Redesigning a Minibinder for an AIG2-like Protein from Reichenbachiella

The target was a protein from an unclassified Reichenbachiella that contains a gamma-glutamylcyclotransferase AIG2-like domain. Its site was made up mostly of loops, with contributions from helices and strands, and offered a mixture of aromatic and charged side chains.

Target sequence: MNTTQRLFVYGTLLQSHDNPYARLLRANARYLADGIFQGKLYQVDVYPGVLSSADPSHQVHGQVYEFDKANADQVLIQLDAYEGIGPDFSWPHEYVRESASIHCGEKTYTCWVYLYNRRVAEHQWIASGRFI

The binder began as a helical protein of 93 residues: MFERALELAKRESPKRLALYVYKYYREVKGDMSYEELYEDEIFDRASAILDAYRAGKISEEEAERLFEALKERFSGAEEALENVAEYAERVER

Backbone model:
């Protein structure tokens, strides 16, 4: 069983973004690869969210980061708070963190993904699957 | 004082709070100018206080004291933060 933890990011945590939580991620995890999540990317507002999809043609492009085992849980708790996950945040939480398979070329990694957990409209769908 | 902004921070994620700050800047201030850097510093410092509170590093009472110190150091800090909270309440409707 691989206990190494990985996170797939597709939005404001991407390498190209400069906010305290993107910096926290980059300071505590290494970029591993570009990856594809089978899902649909939605323009929630100025930031995105994803839903999983059973349709393999639905692709969300992003980046996989790999944590040091020693600090993964500590950093993930802080990223959970950034995404609105925790006991004091409004219900339903805006995102949930779930495990998913991320395709990186011919390799597949099991990664955490922040899935959107509120309503989206289909006109908000970003068909390209790329945020920015 | 900062009661409205603190209540918002208790229930809204840092990501959503940053969205409201960004929209306030873009909707109200337009492009950045030298004077607008002063207000960016207010929001940056306010965000650091809220992050410390959410992380459990400081109590609600400590956060309130830090916000009062921010108000005393930066003219307009209370008004700016209340305007962001009011904007957030308007768009959540």
């Amino acid at each position: 069983m691989n206990t190494t933890q990985r996170l797939f990011v597709y939005g404001t945590l991407l390498q190209s973004h400069d906010n305290p939580y993107a910096r926290l991620l980059r300071a505590n995890a290494r970029y591993l690869a570009d990856g594809i999540f089978q899902g649909k990317l939605y323009q929630v507002d100025v930031y995105p969210g994803v839903l999983s999809s059973a349709d393999p043609s639905h692709q969300v492009h992003g980046q996989v980061y790999e944590f040091d085992k020693a600090n993964a849980d500590q950093v993930l708790i802080q990223l959970d708070a950034y995404e609105g996950i925790g006991p004091d945040f409004s219900w339903p939480h805006e995102y949930v963190r779930e495990s998913a398979s991320i395709h990186c070329g011919e390799k597949t990694y099991t990664c955490w993904v922040y899935l959107y957990n509120r309503r989206v409209a289909e006109h908000q769908w970003i068909a390209s699957g790329r945020f920015i | 004082m900062f009661e409205r902004a603190l209540e918002l921070a208790k229930r809204e994620s840092p990501k959503r709070l940053a969205l409201y700050v960004y929209k306030y800047y873009r909707e109200v201030k337009g492009d950045m100018s030298y004077e607008e850097l002063y207000e960016d510093e207010i929001f940056d410092r306010a965000s650091a206080i809220l992050d410390a509170y959410r992380a459990g590093k400081i109590s609600e009472e400590e956060a309130e004291r830090l916000f009062e110190a921010l108000k005393e150091r930066f003219s307009g800090a209370e008004e700016a933060l209340e305007n962001v909270a009011e904007y957030a309440e308007r768009v959540e409707r």

All structures and effects described here were computed, and none was confirmed by experiment. Each design was made from the current lead, the best sequence so far, and compared with it. The starting sequence, which was the first lead, could not be placed on the target with confidence.

The first design swapped A to M at position 55, in the binder's fourth helix, and was predicted to bind more weakly. Its placement remained uncertain, so no contact could explain the loss, and the swap was dropped.

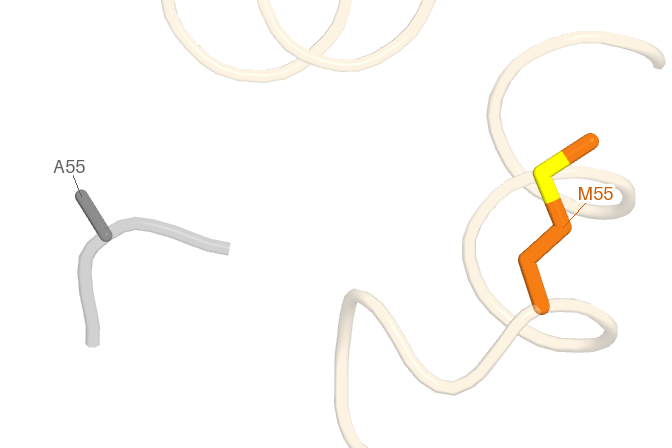
A to M at position 55, with the old binder laid onto the new pose and no target residue near enough to draw; close-ups show old side chains in gray, new ones in orange and target residues in blue. In every panel, a dashed line is a polar contact in that particular model; some don't hold up in repeat predictions, and the text doesn't count them.

The next design combined S to F at position 13, in a loop, with L to M at position 19, in helix 2. Computed binding went down. The extra aromatic ring and the more flexible side chain left the binder without a reliable position, and neither could be blamed separately.

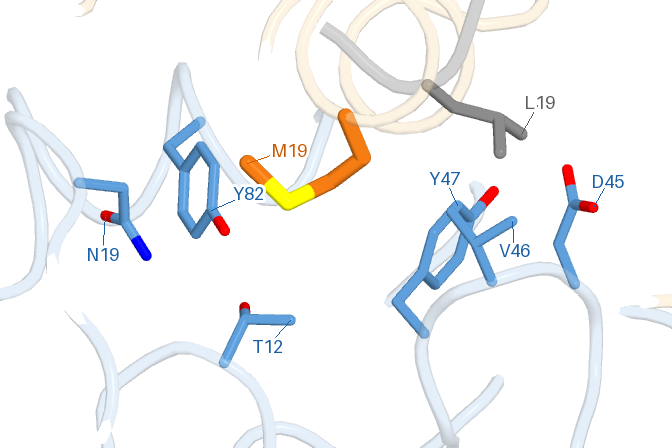
L to M at position 19, with target residues including D45, V46 and Y47.

Swapping R to K at position 16, in helix 2, was expected to hurt. Lysine keeps the positive charge but offers fewer hydrogen-bonding groups. With the docking still unsettled, the loss could not be tied to that difference, and the starting sequence remained the lead.

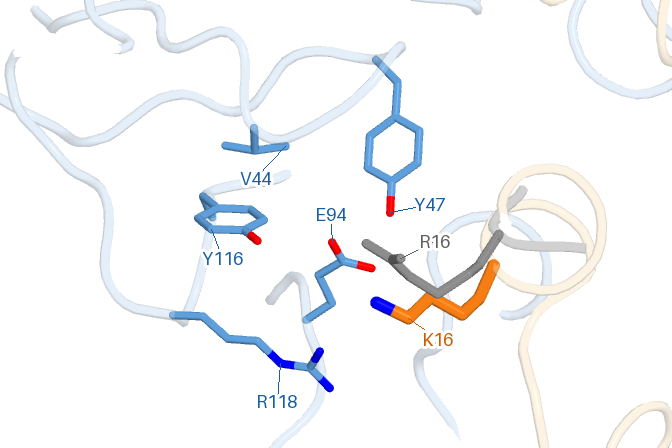
R to K at position 16, near the target's Y47, E94 and R118.

With A to F at position 77, in helix 6, the binder was predicted to bind much more tightly. It now took up a credible position on the target, although F77 itself made no lasting contact there. The large ring may have improved packing within the binder and so steadied its binding face. This design became the current lead.

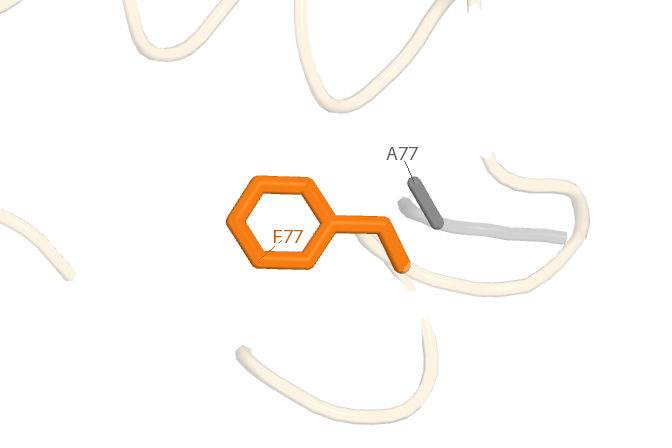
A to F at position 77, with no target residue near enough to draw.

Computed binding rose again with E to K at position 39, in helix 3. Neither side chain held a consistent contact with the target in this comparison. Because the site carries several acidic residues, reversing a negative charge may have eased repulsion at a distance. K39 was carried forward alongside F77.

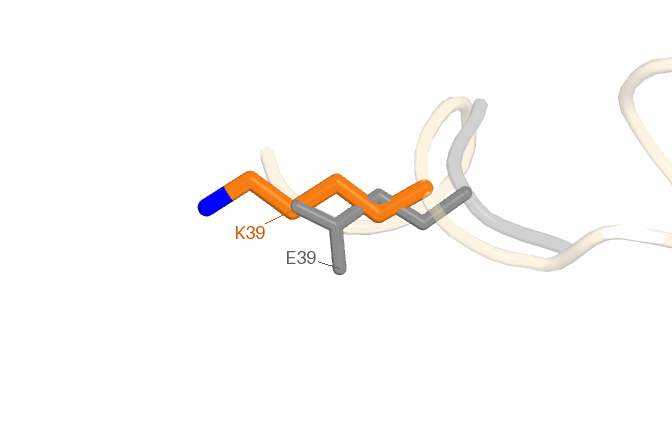
E to K at position 39, with no target residue in drawing range.

A design with R to W at position 16 was predicted to bind far more weakly. In the lead, the binder's R16 formed a hydrogen bond to the target's Y47 and a salt bridge with its E94, despite lying near the like-charged R118. Tryptophan is bulky and cannot form a salt bridge, which may be why the binder lost its defined position. R16 stayed.

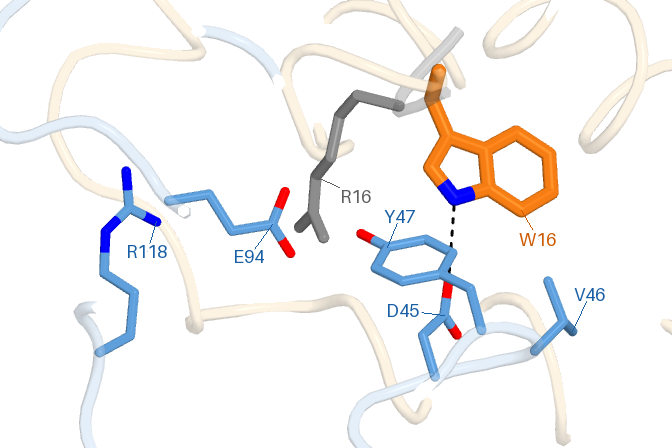
R to W at position 16, near the target's Y47, E94 and R118.

Changing E to L at position 12, in the loop before helix 2, left computed binding about the same. The glutamate's hydrogen bond to the target's S90 disappeared, and leucine only grazed F89. The binder's R11 also lost its backbone hydrogen bonds with S90, while its R16 settled against E94. These changes may have offset one another, and the swap was not kept.

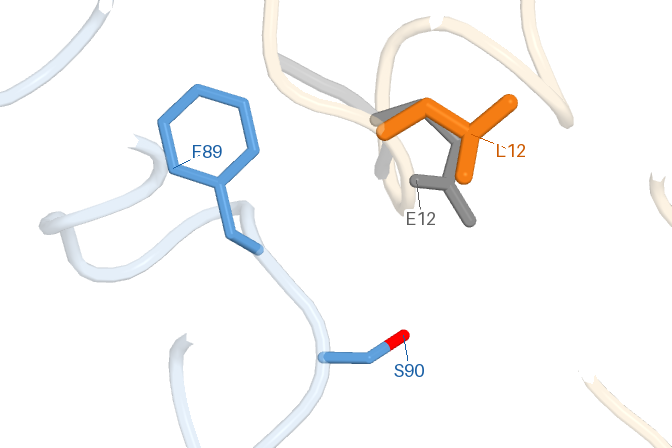
E to L at position 12, beside the target's F89 and S90.

The next design paired E to A at position 12 with Y to W at position 38, in helix 3, and was predicted to bind much more tightly. The binder's Y38 had rested against the target's N19 and P20; the larger tryptophan kept these partners and also reached Y21 and Y82. A12 gave up the hydrogen bond to S90 and just brushed F89, but the binder's S13 and P14 now lay against that ring, and its K15 gained a backbone hydrogen bond with the target's Y82.

A broad indole plausibly suited this patch of proline and tyrosine rings, while the small alanine may have let the loop approach more closely. Neither swap was tested alone, so the credit belonged to the pair. Both joined F77 and K39 in the current lead.

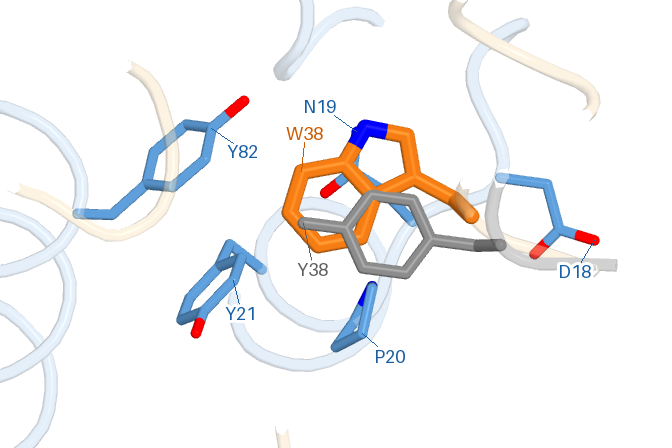
Y to W at position 38, with the target's N19, P20, Y21 and Y82.

Swapping E to Q at position 35, in helix 3, lowered computed binding. The binder's E35 had lain against the target's H17 and formed hydrogen bonds to it and to the backbone of D18. Glutamine stayed against H17 but lost those bonds. It is nearly the same size, which suggested that the carboxylate, a stronger hydrogen-bond acceptor, mattered here. The lead was unchanged.

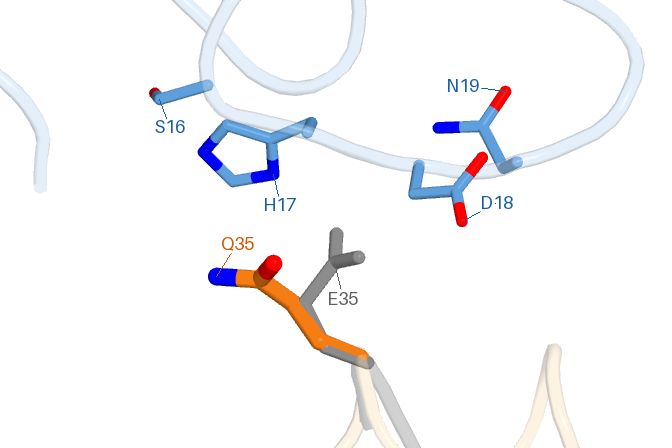
E to Q at position 35, near the target's H17 and D18.

A to I at position 48, in helix 4, was expected to hurt badly. Neither residue made sustained contact with the target, so the interface gave no explanation. Isoleucine is larger and less suited to a helix than alanine, and may have disturbed the binder's own structure. A48 was retained.

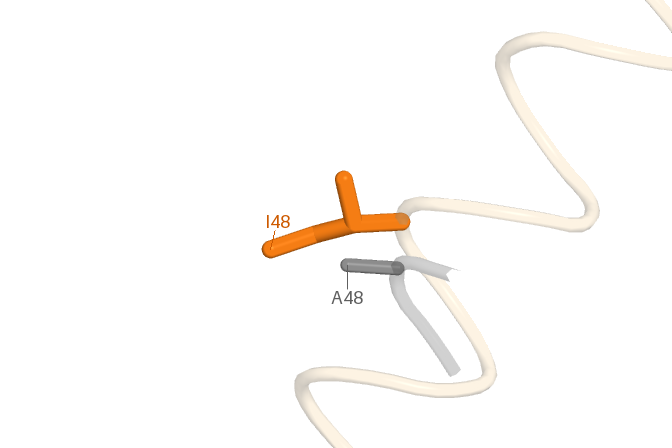
A to I at position 48, with no target residue near enough to draw.

Another design joined R to K at position 16 with Y to K at position 22, both in helix 2. Computed binding fell sharply. K16 preserved arginine's bonds to the target's Y47 and E94, and K22 still touched V46, as the tyrosine had. Elsewhere, the binder's Y34 gained contact with the target's T12 and a hydrogen bond to Y82, but its R11 let go of S90 and its P14 left F89. The binder seemed to have shifted, though this design could not show which swap was responsible. Both were discarded.

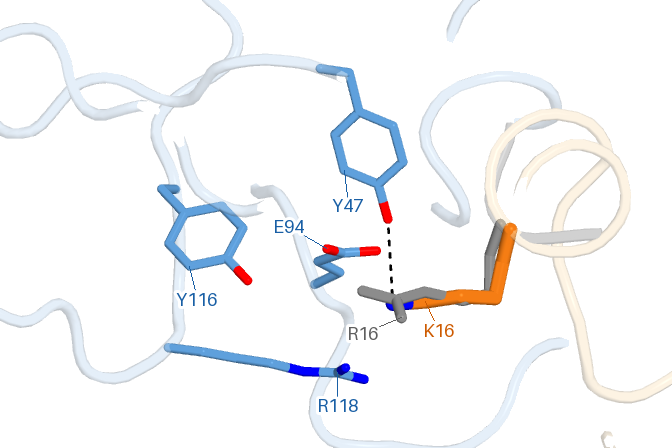
R to K at position 16, with the target's Y47, E94, Y116 and R118.

Combining E to Q at position 35 with K to E at position 57, in a loop, gave a design predicted to bind more weakly. This time Q35 kept the hydrogen bond to the target's H17, but again lacked the one to the backbone of D18. Position 57 had no regular partner on the target before or after, and the binder's R16 gained packing against E94. The missing D18 bond was common to both glutamine designs and may have contributed to both losses. The lead stood.

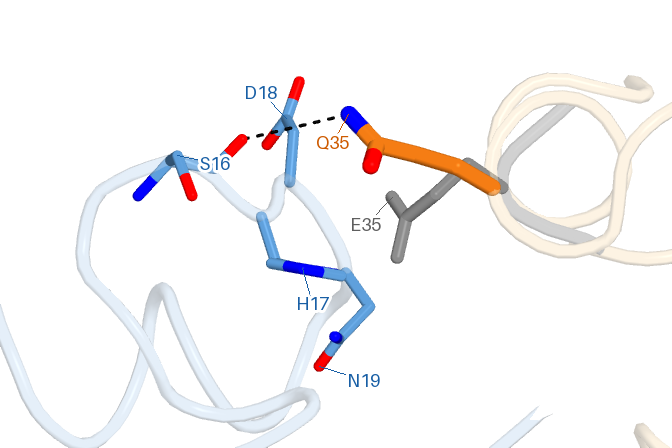
E to Q at position 35, beside the target's S16, H17, D18 and N19.

On its own, Y to K at position 22 was predicted to weaken binding greatly. The binder's Y22 had covered the target's V46, and with lysine the complex no longer had a dependable arrangement. A flexible, charged side chain is probably a poor substitute for a ring against valine. This swap could therefore have accounted for the earlier paired loss, and it was set aside.

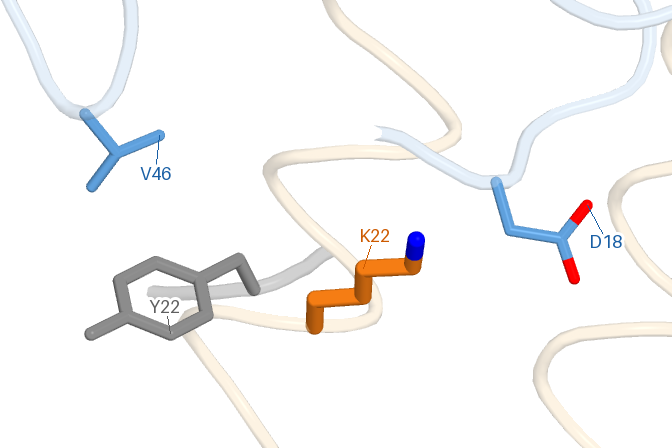
Y to K at position 22, with the target's D18 and V46.

A to M at position 55 was tried again, now in the current lead, and computed binding dropped steeply. Neither residue engaged the target, yet the binder's K15 lost its packing against the target's Y95, and its E35 lost the bond to the D18 backbone. The effect appeared indirect, perhaps passing through the binder's helices. Alanine was kept.

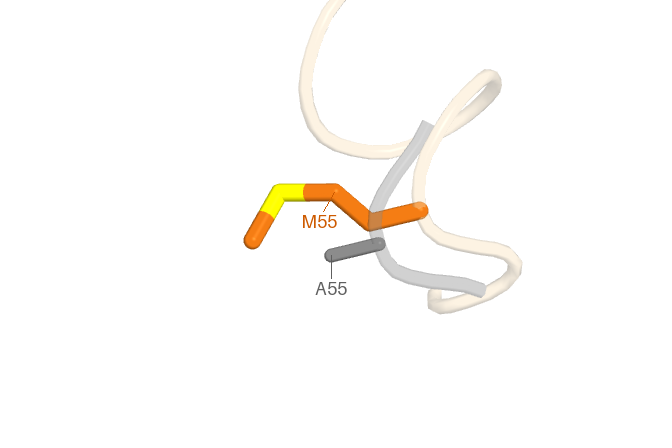
A to M at position 55, with no target residue in drawing range.

A design carrying K to F at position 15 and R to W at position 16 was predicted to bind far more weakly. In the lead, the binder's K15 lay among the target's Y47, Y82 and Y95, with a salt bridge to E83 and a hydrogen bond to Y95. Lysine suits such a site because its carbon chain can rest against rings while its tip meets polar groups. After the swaps, the binder sat differently and neither new ring held onto the target. Since W16 had already been costly alone, the share due to F15 was unknown. Neither was adopted.

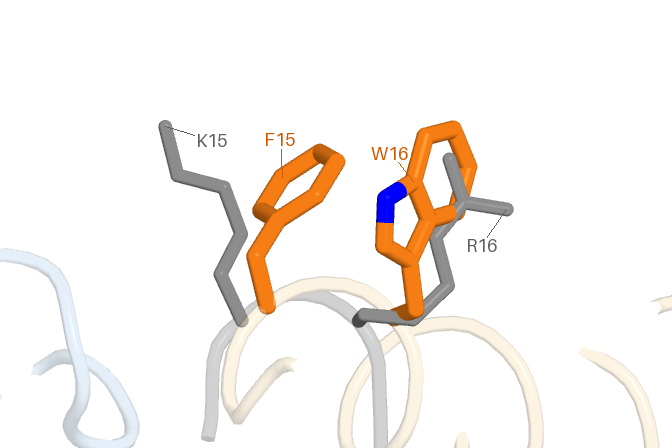
K to F at position 15 and R to W at position 16, with the old binder laid onto the new pose and no target residue near enough to draw.

Swapping D to N at position 51, in helix 4, was expected to hurt greatly. The binder's D51 had formed a hydrogen bond to the target's Y21, whereas asparagine made only glancing contact. The links from the binder's R11 to S90 and from its P14 to F89 also vanished. A charged acceptor for the tyrosine hydroxyl may have helped hold the neighboring contacts in place, and D51 stayed.

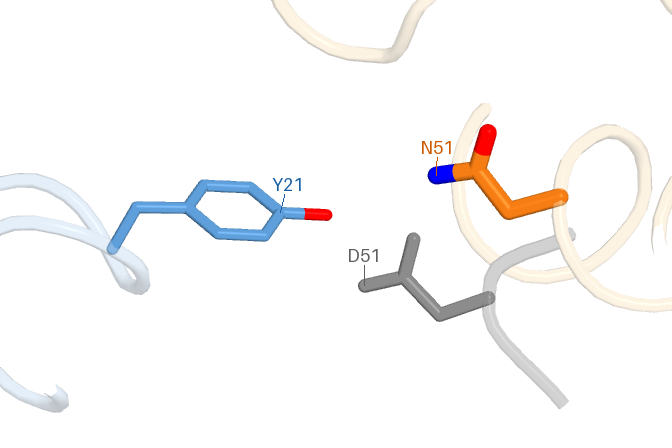
D to N at position 51, beside the target's Y21.

The best design overall thus carried A12, W38, K39 and F77. It was predicted to bind far more tightly than the start, with a confidently modelled interface. Its sequence was: MFERALELAKRASPKRLALYVYKYYREVKGDMSYEELWKDEIFDRASAILDAYRAGKISEEEAERLFEALKERFSGFEEALENVAEYAERVER

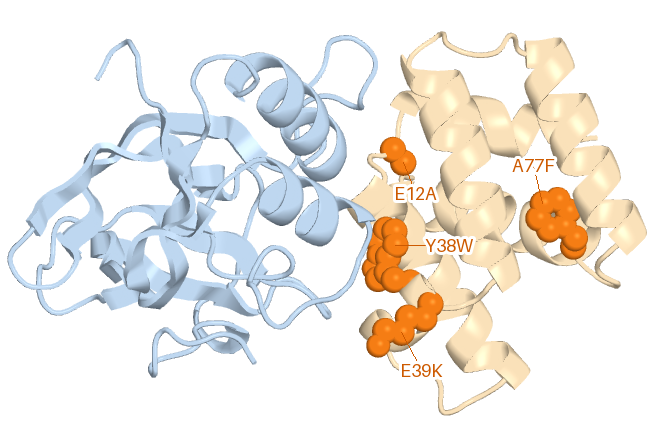
The whole final complex, with the target in pale blue, the binder in pale orange and the side chains that differ from the start as orange spheres.

For this target, the predictions favored an interface carried mainly by binder helices 2 and 3. Positive side chains met the target's acids, with K15 at E83, R16 at E94 and K23 at D45, while K39 lay against D18. Rings and nonpolar groups covered other patches: Y22 and Y34 against the target's V46, L19 against Y47, and P14 and W38 against Y21 and Y82. W38 was favored together with a small residue at position 12, whose neighbor R11 bonded to the target's S90 through its backbone. Carboxylates were preferred at binder positions 35 and 51, facing the target's H17 and D18 backbone and its Y21, respectively. Away from the interface, phenylalanine was favored at 77. The predictions argued against tryptophan at 16, lysine at 22, amides at 35 and 51, and the larger residues tried in place of the alanines at 48 and 55.